Student: What is the target, and where is its site?

Tutor: It is a nucleotidyltransferase domain-containing protein from Coriobacteriia, or possibly one domain of it. The site spans a helical stretch, the loop after it and neighbouring strands.

Student: The binder is an antibody Fv, with VH and VL each numbered sequentially.

The target sequence is: MENTGIKQSVLESIVECARRHGLARVVLFGSRARGSHRPKSDIDLALAGGDQTRFVLDLEEEAPTLLRFDFVNLDGPASPELLARIQTDGKVLYEEAR

The starting design is: VH: QVQLVQSGAEVKKPGSSVKVSCKASGGTFSGSLASWVRQAPGQGLEWMGWIIPDFGITNYAQKFQGRVIITADESSNTAYMELNSLKSEDTAVYYCAKGKDHKYPSIGLLAKGALYIWGQGTMVTVSS VL: DIVLTQTPLSLPVSLGDQASISCRSSQSPLYIQASLYAHWYLQKPGQSPKLLIYKMLLRASGVPDRFSGSGSGTDFTLKISRVEAEDLGVYFCSQAPSSYPLTFGAGTKLELK

Here is the predicted structure of the unmutated complex.
């Protein structure tokens, strides 16, 4: 079992929203990916491809959670340190089929 | 249709305090954020702070920290802003404004949201 | 605290003109949503501010489709395709980064030539 503390309904919202907006990949990172989170820890998502703007706007309104999301653009100018942390700790939540 | 109705204009002496009320009618502050914004004559908008009544959490702009107290009374659907140690520079119109109601109103979502509904403003004049 | 820089501070127009108002944030956006939660307000003389565009892109209820918002990174733009007399007033951008303080730009006065 993944020890992320994220409800299945929230995970489903992420996947459905990612598919709807054509994202290539969604990666969970941060404390929830490491399993070191607290109950109110943020949900940190790294995003590749697609219409990330619409994904972020829709997900924050639709997801059935009071937890805060933070979103990083993997296609953008993220720092090498952040990218390395995502590579080390990240858990892929969604990846588009070819 | 939610409306925000503020208390009337006030004239104050330097060193005194003012407390402005903001009543929501046709709705509540539940599931949303109430913010206080002031505008000195001929100037732009200056955020003072907000309250999220559901959580009893406040946040104040650094400039007003220690002088402003923002509260809310759920039973009366009224938010309040008290500004202490008034100076002539505090002469301004004080607005309350309310964010959008959210089904899942996380603190982060509320804090970064737009101010959807504004009160009519309360002129506070600080003069000797 | 962040600083929002609006340009221009005054925008003289003729009715029917296209108008464009810019807002730049001093905050380097670490996260996507920090750059998306920019909002635009119009304040007409003697009135309270009114929301026009929220979340960079979305028109508030009752706002005509001649208003549009766009942006990327730290730069946000409000456009009016055909200025009407009711559009005159002062436009403010605002942003609240993920760490709280709501900030307003200094305002852009849209006025007749």
């Amino acid at each position: 079992m993944e020890n992320t503390g994220i409800k299945q309904s929230v995970l489903e919202s992420i996947v459905e929203c990612a598919r709807r907006h054509g994202l290539a990949r969604v990666v969970l990172f941060g404390s929830r990916a490491r399993g070191s989170h607290r109950p109110k820890s943020d949900i940190d998502l790294a995003l590749a491809g697609g219409d990330q703007t619409r994904f972020v706007l829709d997900l924050e309104e639709e997801a059935p959670t009071l937890l805060r999301f933070d979103f990083v653009n993997l296609d953008g100018p993220a720092s090498p340190e952040l990218l390395a942390r995502i590579q080390t700790d990240g858990k892929v939540l969604y990846e588009e089929a070819r | 249709q939610v409306q925000l109705v503020q208390s009337g204009a006030e004239v104050k002496k330097p060193g005194s305090s003012v407390k402005v009320s903001c009543k929501a009618s046709g709705g509540t502050f539940s599931g949303s954020l109430a913010s206080w914004v002031r505008q000195a004559p001929g100037q732009g908008l200056e955020w003072m702070g907000w309250i999220i009544p559901d959580f009893g959490i406040t946040n104040y702009a650094q400039k007003f920290q220690g002088r402003v107290i923002i509260t809310a009374d759920e039973s009366s659907n009224t938010a309040y802003m008290e500004l202490n140690s008034l100076k002539s520079e505090d002469t301004a119109v004080y607005y309350c404004a309310k964010g959008k109601d959210h089904k899942y109103p996380s603190i982060g979502l509320l804090a970064k949201g737009a101010l959807y509904i504004w009160g009519q403003g309360t002129m506070v004049t600080v003069s000797s | 605290d962040i600083v929002l820089t609006q340009t221009p501070l005054s925008l003289p127009v003729s009715l029917g003109d296209q108008a464009s108002i810019s807002c730049r944030s001093s905050q380097s956006p670490l996260y996507i949503q920090a750059s998306l939660y920019a909002h635009w307000y119009l304040q007409k003389p003697g009135q309270s501010p009114k929301l026009l565009i929220y979340k960079m892109l979305l028109r508030a209820s009752g706002v005509p489709d001649r208003f549009s918002g766009s942006g990327s990174g730290t730069d946000f733009t409000l456009k009016i395709s055909r200025v009407e007399a009711e559009d005159l007033g002062v436009y403010f951008c605002s942003q609240a980064p993920s760490s709280y303080p709501l900030t307003f730009g200094a305002g852009t006065k849209l006025e007749l030539k």

How do the two meet?

Tutor: All structures and outcomes here are computed from models of the interface, not measured. In CDR-L1, VL Y31, I32 and Q33 lie along the target strand from F69 to N73, while VL L36 and Y37 rest on the helix. VH K112 and VL K55 form salt bridges with target E60 and E61, respectively. In CDR-H3, VH Y104 and S106 cover the target loop at A63, P64 and L66.

Student: How does predicted affinity change with VL Q33W?

Tutor: It falls. The glutamine hydrogen-bonds to the backbone of target F69 and F71 and to D70, and also lies against D70 and F71. Tryptophan has no reliably modelled position, but its bulky ring probably cannot reproduce the amide's bonds. The starting sequence remains the working design.

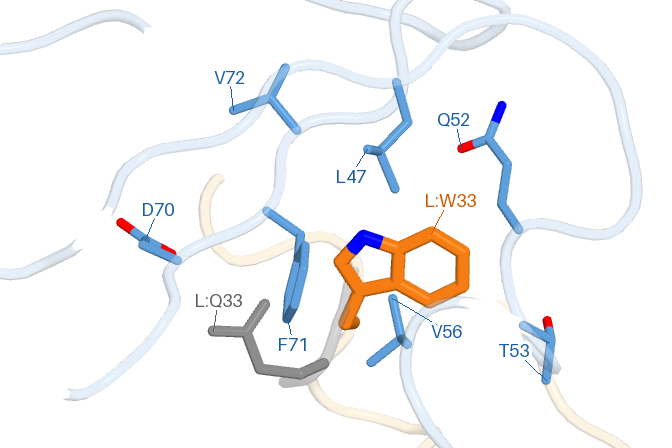
VL Q33W near target D70, F71 and V72, with the old side chain gray, the new one orange and target residues blue. In every panel, a dashed line is a polar contact in that particular model; the text follows the consensus of the predictions, so the two can differ.

Student: Is VL L57M/L58F/S98T predicted to be enhancing, neutral or detrimental?

Tutor: Enhancing. In CDR-L2, VL L57 only grazes target T53, R54 and L57, and VL L58 grazes R54. Now the methionine rests against target R54, and the phenylalanine against R54 and L57. In CDR-L3, threonine trades the serine's hydrogen bond to target R68 for a faint contact. Better coverage of the helix plausibly outweighs that loss, though no substitution is isolated. All three enter the working design.

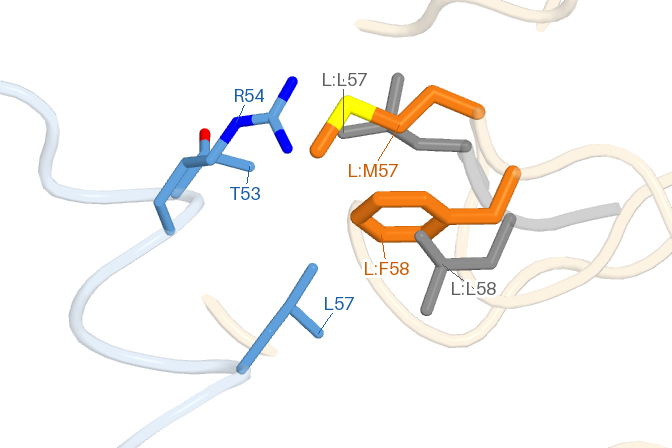
VL L57M/L58F beside target T53, R54 and L57.

Student: How does VH H102R/K103I compare with the working design?

Tutor: It falls short in predicted affinity and is dropped. At VH 102, a hydrogen bond to target E61 becomes a salt bridge, while neither residue at VH 103 holds a steady contact. Elsewhere, VL I32 gains contact with target Q52, and VH Y104 loses contact with target E62. These mixed changes do not clearly explain the decline.

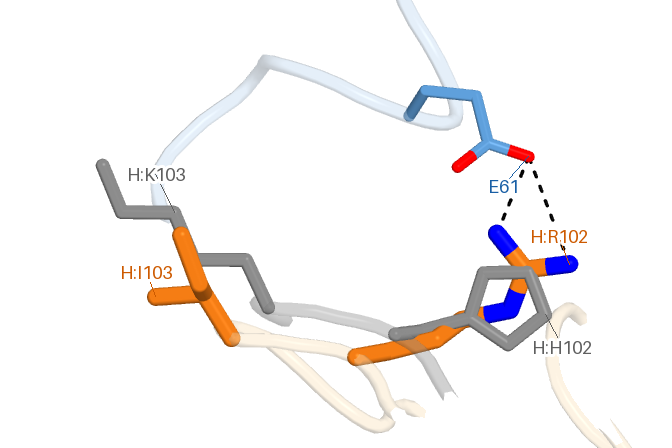
VH H102R/K103I with target E61.

Student: What happens to predicted affinity with VH P105I plus VL Y37R/M56H?

Tutor: It falls sharply, and the candidate is set aside. VL Y37 lies against target L57 and E60 and hydrogen-bonds to E60, whereas VH P105 only brushes target L66, and VL M56 target T53. None of the replacements can be placed with confidence. Losing the tyrosine is a plausible cost, but the three effects cannot be separated.

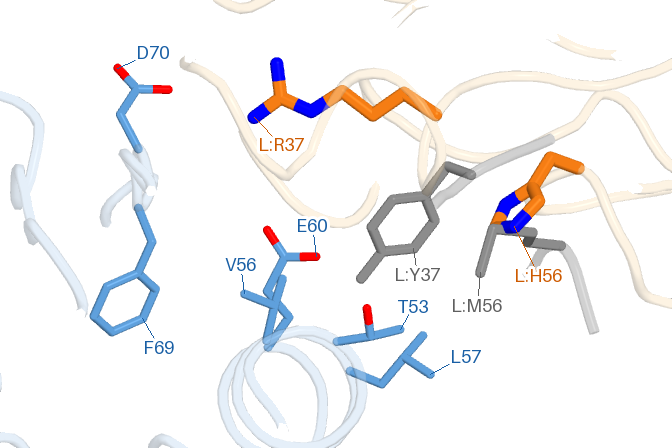
VL Y37R/M56H near target T53, V56, L57 and E60.

Student: How would you classify the predicted effect of VL F58R?

Tutor: Detrimental. Arginine makes a salt bridge with target D58 but gives up the ring's packing against target R54 and L57. This suggests that covering the leucine and the hydrocarbon part of R54 is worth more than a charge pair that must compete with water. Phenylalanine stays.

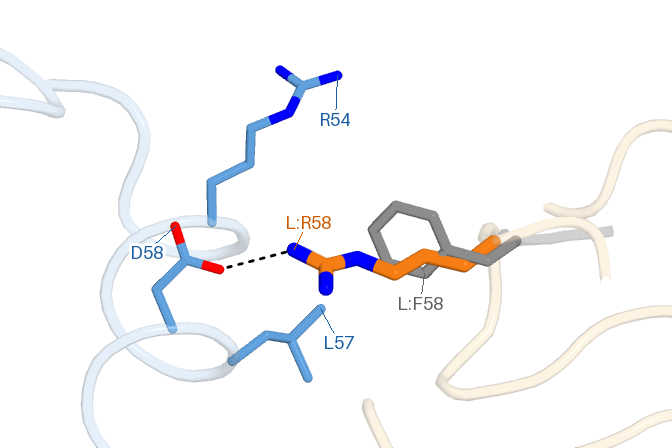
VL F58R with target R54, L57 and D58.

Student: Where does VH P105L/S106G plus VL Y37M stand against the working design?

Tutor: Far below it in predicted affinity, so nothing is kept. The new residues have no dependable placement. Glycine removes the VH S106 side chain that rests on target L66, beside the proline's light contact, and methionine lacks the hydroxyl that VL Y37 can offer target E60. Any of the three substitutions could contribute.

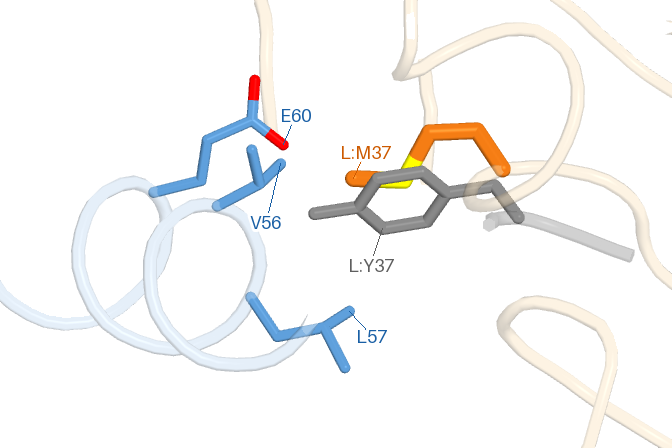
VL Y37M beside target V56, L57 and E60.

Student: Describe the change in predicted affinity with VH P105I plus VL A38S.

Tutor: It drops steeply, and the working design stands. VH P105 hardly reaches target L66, VL A38 has no stable target contact, and the model is unsure where either replacement sits. Lost contacts do not account for so large a fall; altered loop shape might.

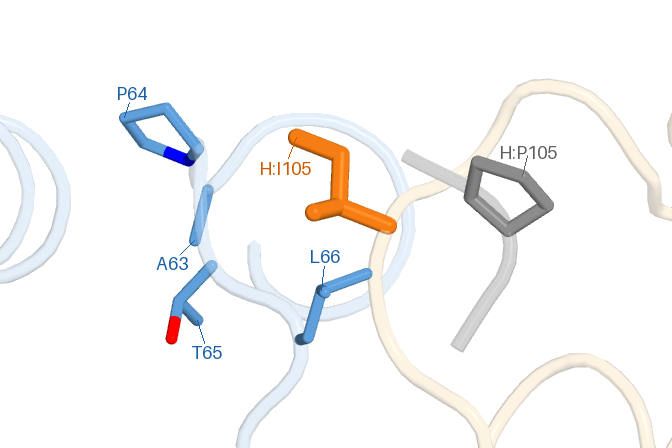
VH P105I near target A63, P64, T65 and L66.

Student: Is VH G108S enhancing, neutral or detrimental in the predictions?

Tutor: Enhancing. The glycine makes no consistent contact, whereas serine sits against target R68 in the loop. As the only substitution, it earns the credit, probably by filling a little space beside the arginine and perhaps by making CDR-H3 less flexible. It joins the working design.

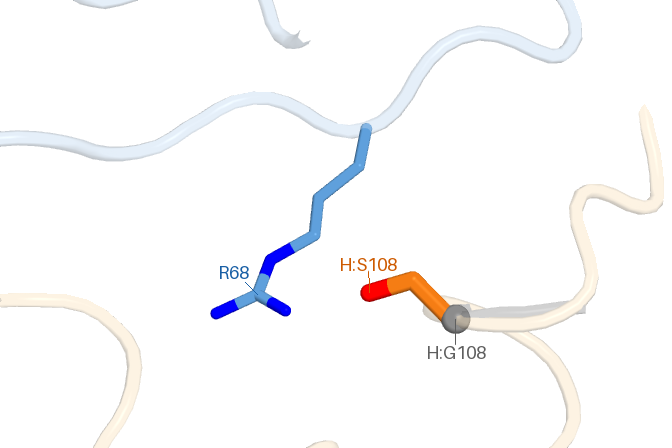
VH G108S with target R68.

Student: How does VH P105E plus VL M56L measure up to that design?

Tutor: Its predicted affinity falls far short, so neither substitution is retained. The original residues only skim the target, VH P105 at L66 and VL M56 at T53, and the new arrangement is uncertain. This pair alone cannot show which position matters.

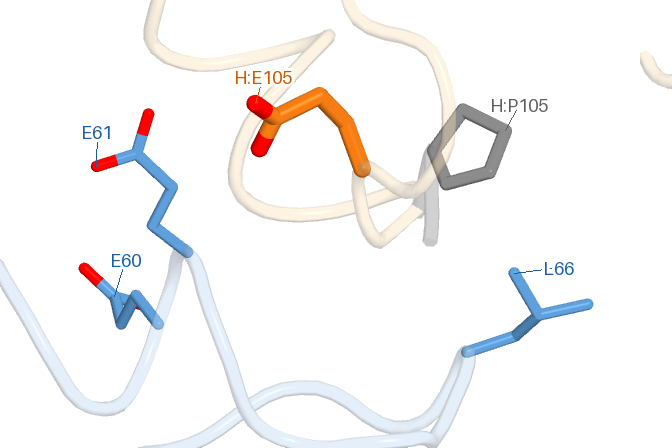
VH P105E near target E60, E61 and L66.

Student: What does VH P105E alone do to predicted affinity?

Tutor: It lowers it greatly, so this substitution needs no partner to do harm. The proline's marginal contact with target L66 gives way to a glutamate that cannot be reliably positioned. Repulsion from target E60 and E61 is conceivable, but candidates carrying uncharged isoleucine or leucine here also fare very poorly. An inference that fits them all is that proline's ring restricts the backbone and holds CDR-H3 in a suitable shape. Proline stays.

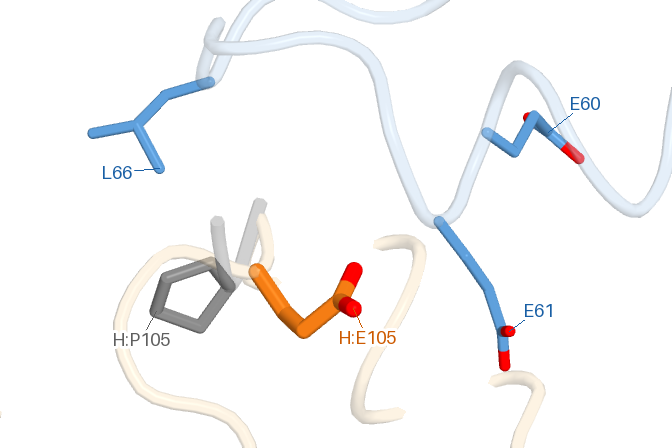
VH P105E with target E60, E61 and L66.

Student: How do you classify VL M57I?

Tutor: Detrimental to predicted affinity. In the current model, methionine lightly touches target T53, R54 and L57, while isoleucine reaches only T53 and R54. A longer, flexible chain may follow this surface better than one branched near the backbone, though such faint contacts are thin evidence. Methionine is retained.

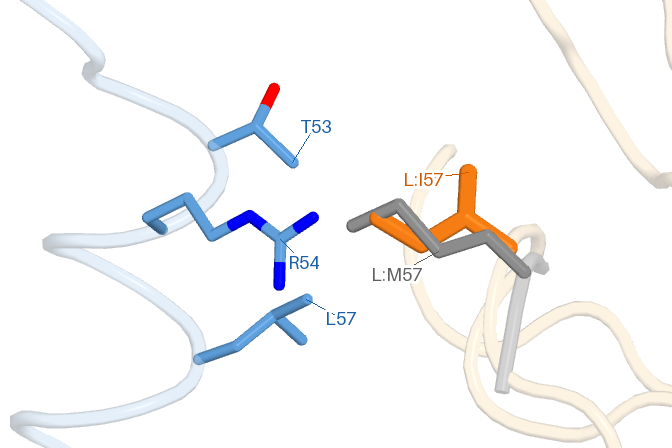
VL M57I beside target T53, R54 and L57.

Student: How does VL I32L/F58R compare with the working design?

Tutor: It is predicted to bind far more weakly and is discarded. VL I32 nestles against target V56, F71, V72 and N73, with a backbone-to-backbone hydrogen bond to F71, and VL F58 covers target L57. Neither replacement has a trustworthy modelled position. VL F58R is already unfavorable alone, but the larger fall here suggests that the leucine adds to the cost.

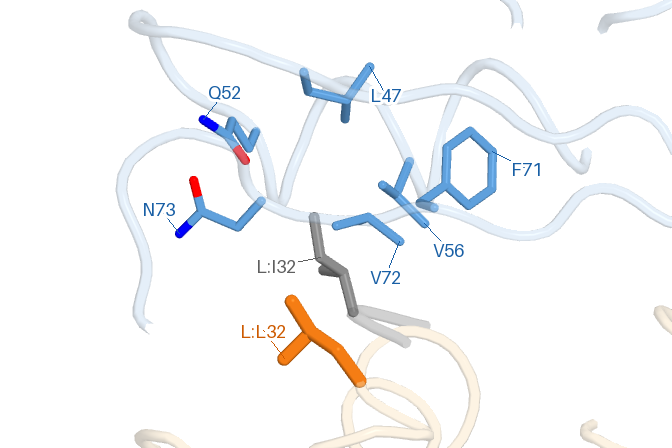
VL I32L laid onto the earlier design's pose, near target V56, F71, V72 and N73.

Student: And how does predicted affinity respond to VL I32L alone?

Tutor: It falls, though less than with the pair. Leucine keeps the backbone hydrogen bond to target F71 and the packing against V56, F71 and N73, but loses V72. The two side chains are the same size and both hydrophobic, so the position of the branch appears to matter. Isoleucine stays.

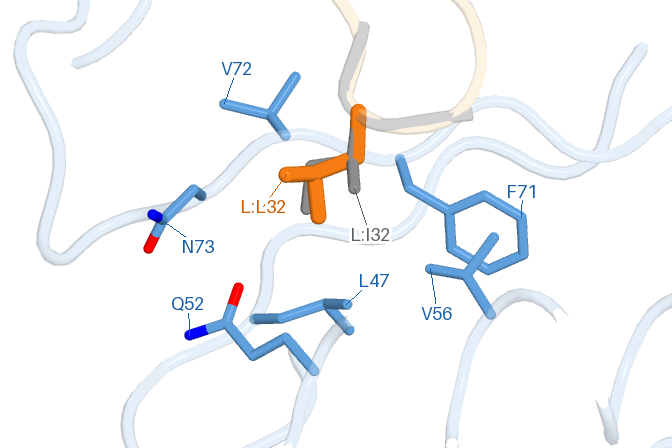
VL I32L among target V56, F71, V72 and N73.

Student: Is VH P105E/L109P predicted to be enhancing, neutral or detrimental?

Tutor: Strongly detrimental, and it is not kept. VH L109 leans on target E60 and VH P105 grazes target L66, while their replacements cannot be located with any certainty. VH P105E alone already causes a large fall, so the effect of VH L109P is unknown, except that a proline further along the loop does not rescue it.

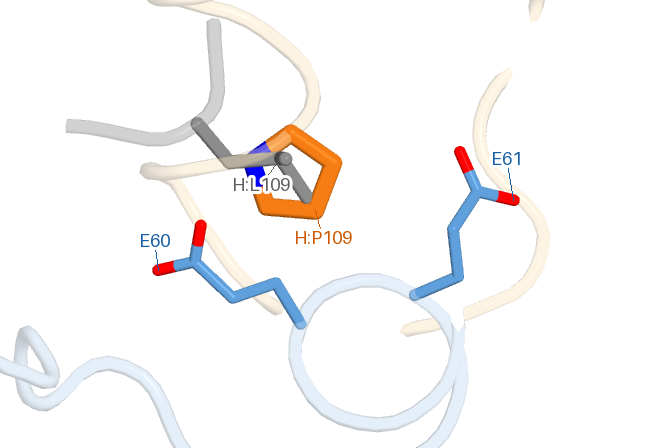
VH L109P beside target E60 and E61.

Student: Where does VH H102E plus VL S99D stand against the working design?

Tutor: It outperforms it in predicted affinity, and both substitutions are carried forward. VL S99 has no steady contact, but aspartate there forms a salt bridge with target R68. Meanwhile, VH 102 exchanges its hydrogen bond to target E61 for a negative charge close to that same acid, which would normally repel. The salt bridge plausibly drives the gain, but neither substitution is tested alone.

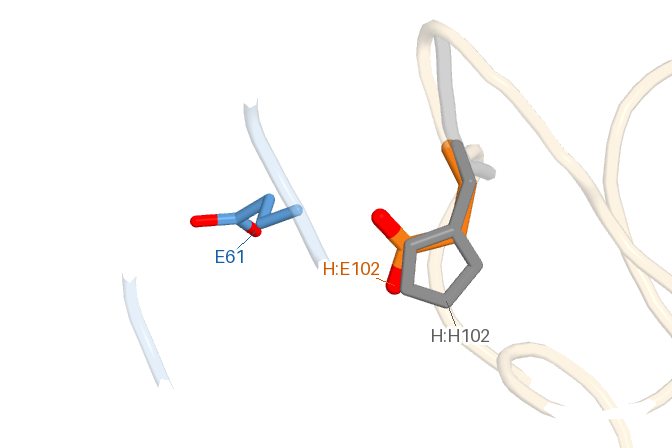
VH H102E with target E61.

Student: Which design is best overall?

Tutor: That one, with predicted affinity far above the start. It carries VH H102E/G108S and VL L57M/L58F/S98T/S99D, and its interface is modelled with confidence.

Its sequence is: VH: QVQLVQSGAEVKKPGSSVKVSCKASGGTFSGSLASWVRQAPGQGLEWMGWIIPDFGITNYAQKFQGRVIITADESSNTAYMELNSLKSEDTAVYYCAKGKDEKYPSISLLAKGALYIWGQGTMVTVSS VL: DIVLTQTPLSLPVSLGDQASISCRSSQSPLYIQASLYAHWYLQKPGQSPKLLIYKMMFRASGVPDRFSGSGSGTDFTLKISRVEAEDLGVYFCSQAPTDYPLTFGAGTKLELK

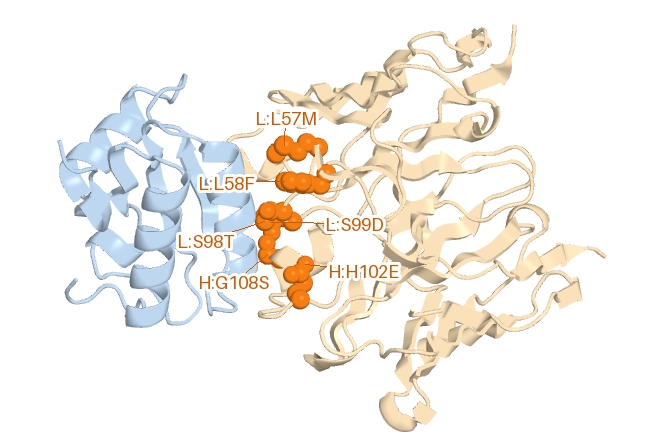
The whole final complex, with the target pale blue, the binder pale orange and side chains that differ from the start as orange spheres.

Student: What does this target want from a binder?

Tutor: Along the target strand, the predictions favor hydrogen bonds and a precise fit: glutamine at VL 33 and isoleucine at VL 32, beside the ring of VL Y31. Over target R54 and L57, they favor nonpolar cover from methionine at VL 57 and phenylalanine at VL 58. The helix's acids have polar partners in the final model, with VH K112 and VL Y37 at target E60, and VH K100 and VL K55 at target E61.

At the target loop, VH Y104 and S106 supply packing, with proline at VH 105 probably shaping CDR-H3. Around target R68, the favored design has a small serine at VH 108, threonine at VL 98 and an acid at VL 99, though only the serine's benefit is isolated.

The predictions argue against replacing VH P105, putting tryptophan at VL 33, changing the branching at VL 32 or 57, or trading the ring at VL 58 for a salt bridge. Replacing VL Y37 also looks risky, although it is only ever changed together with VH P105.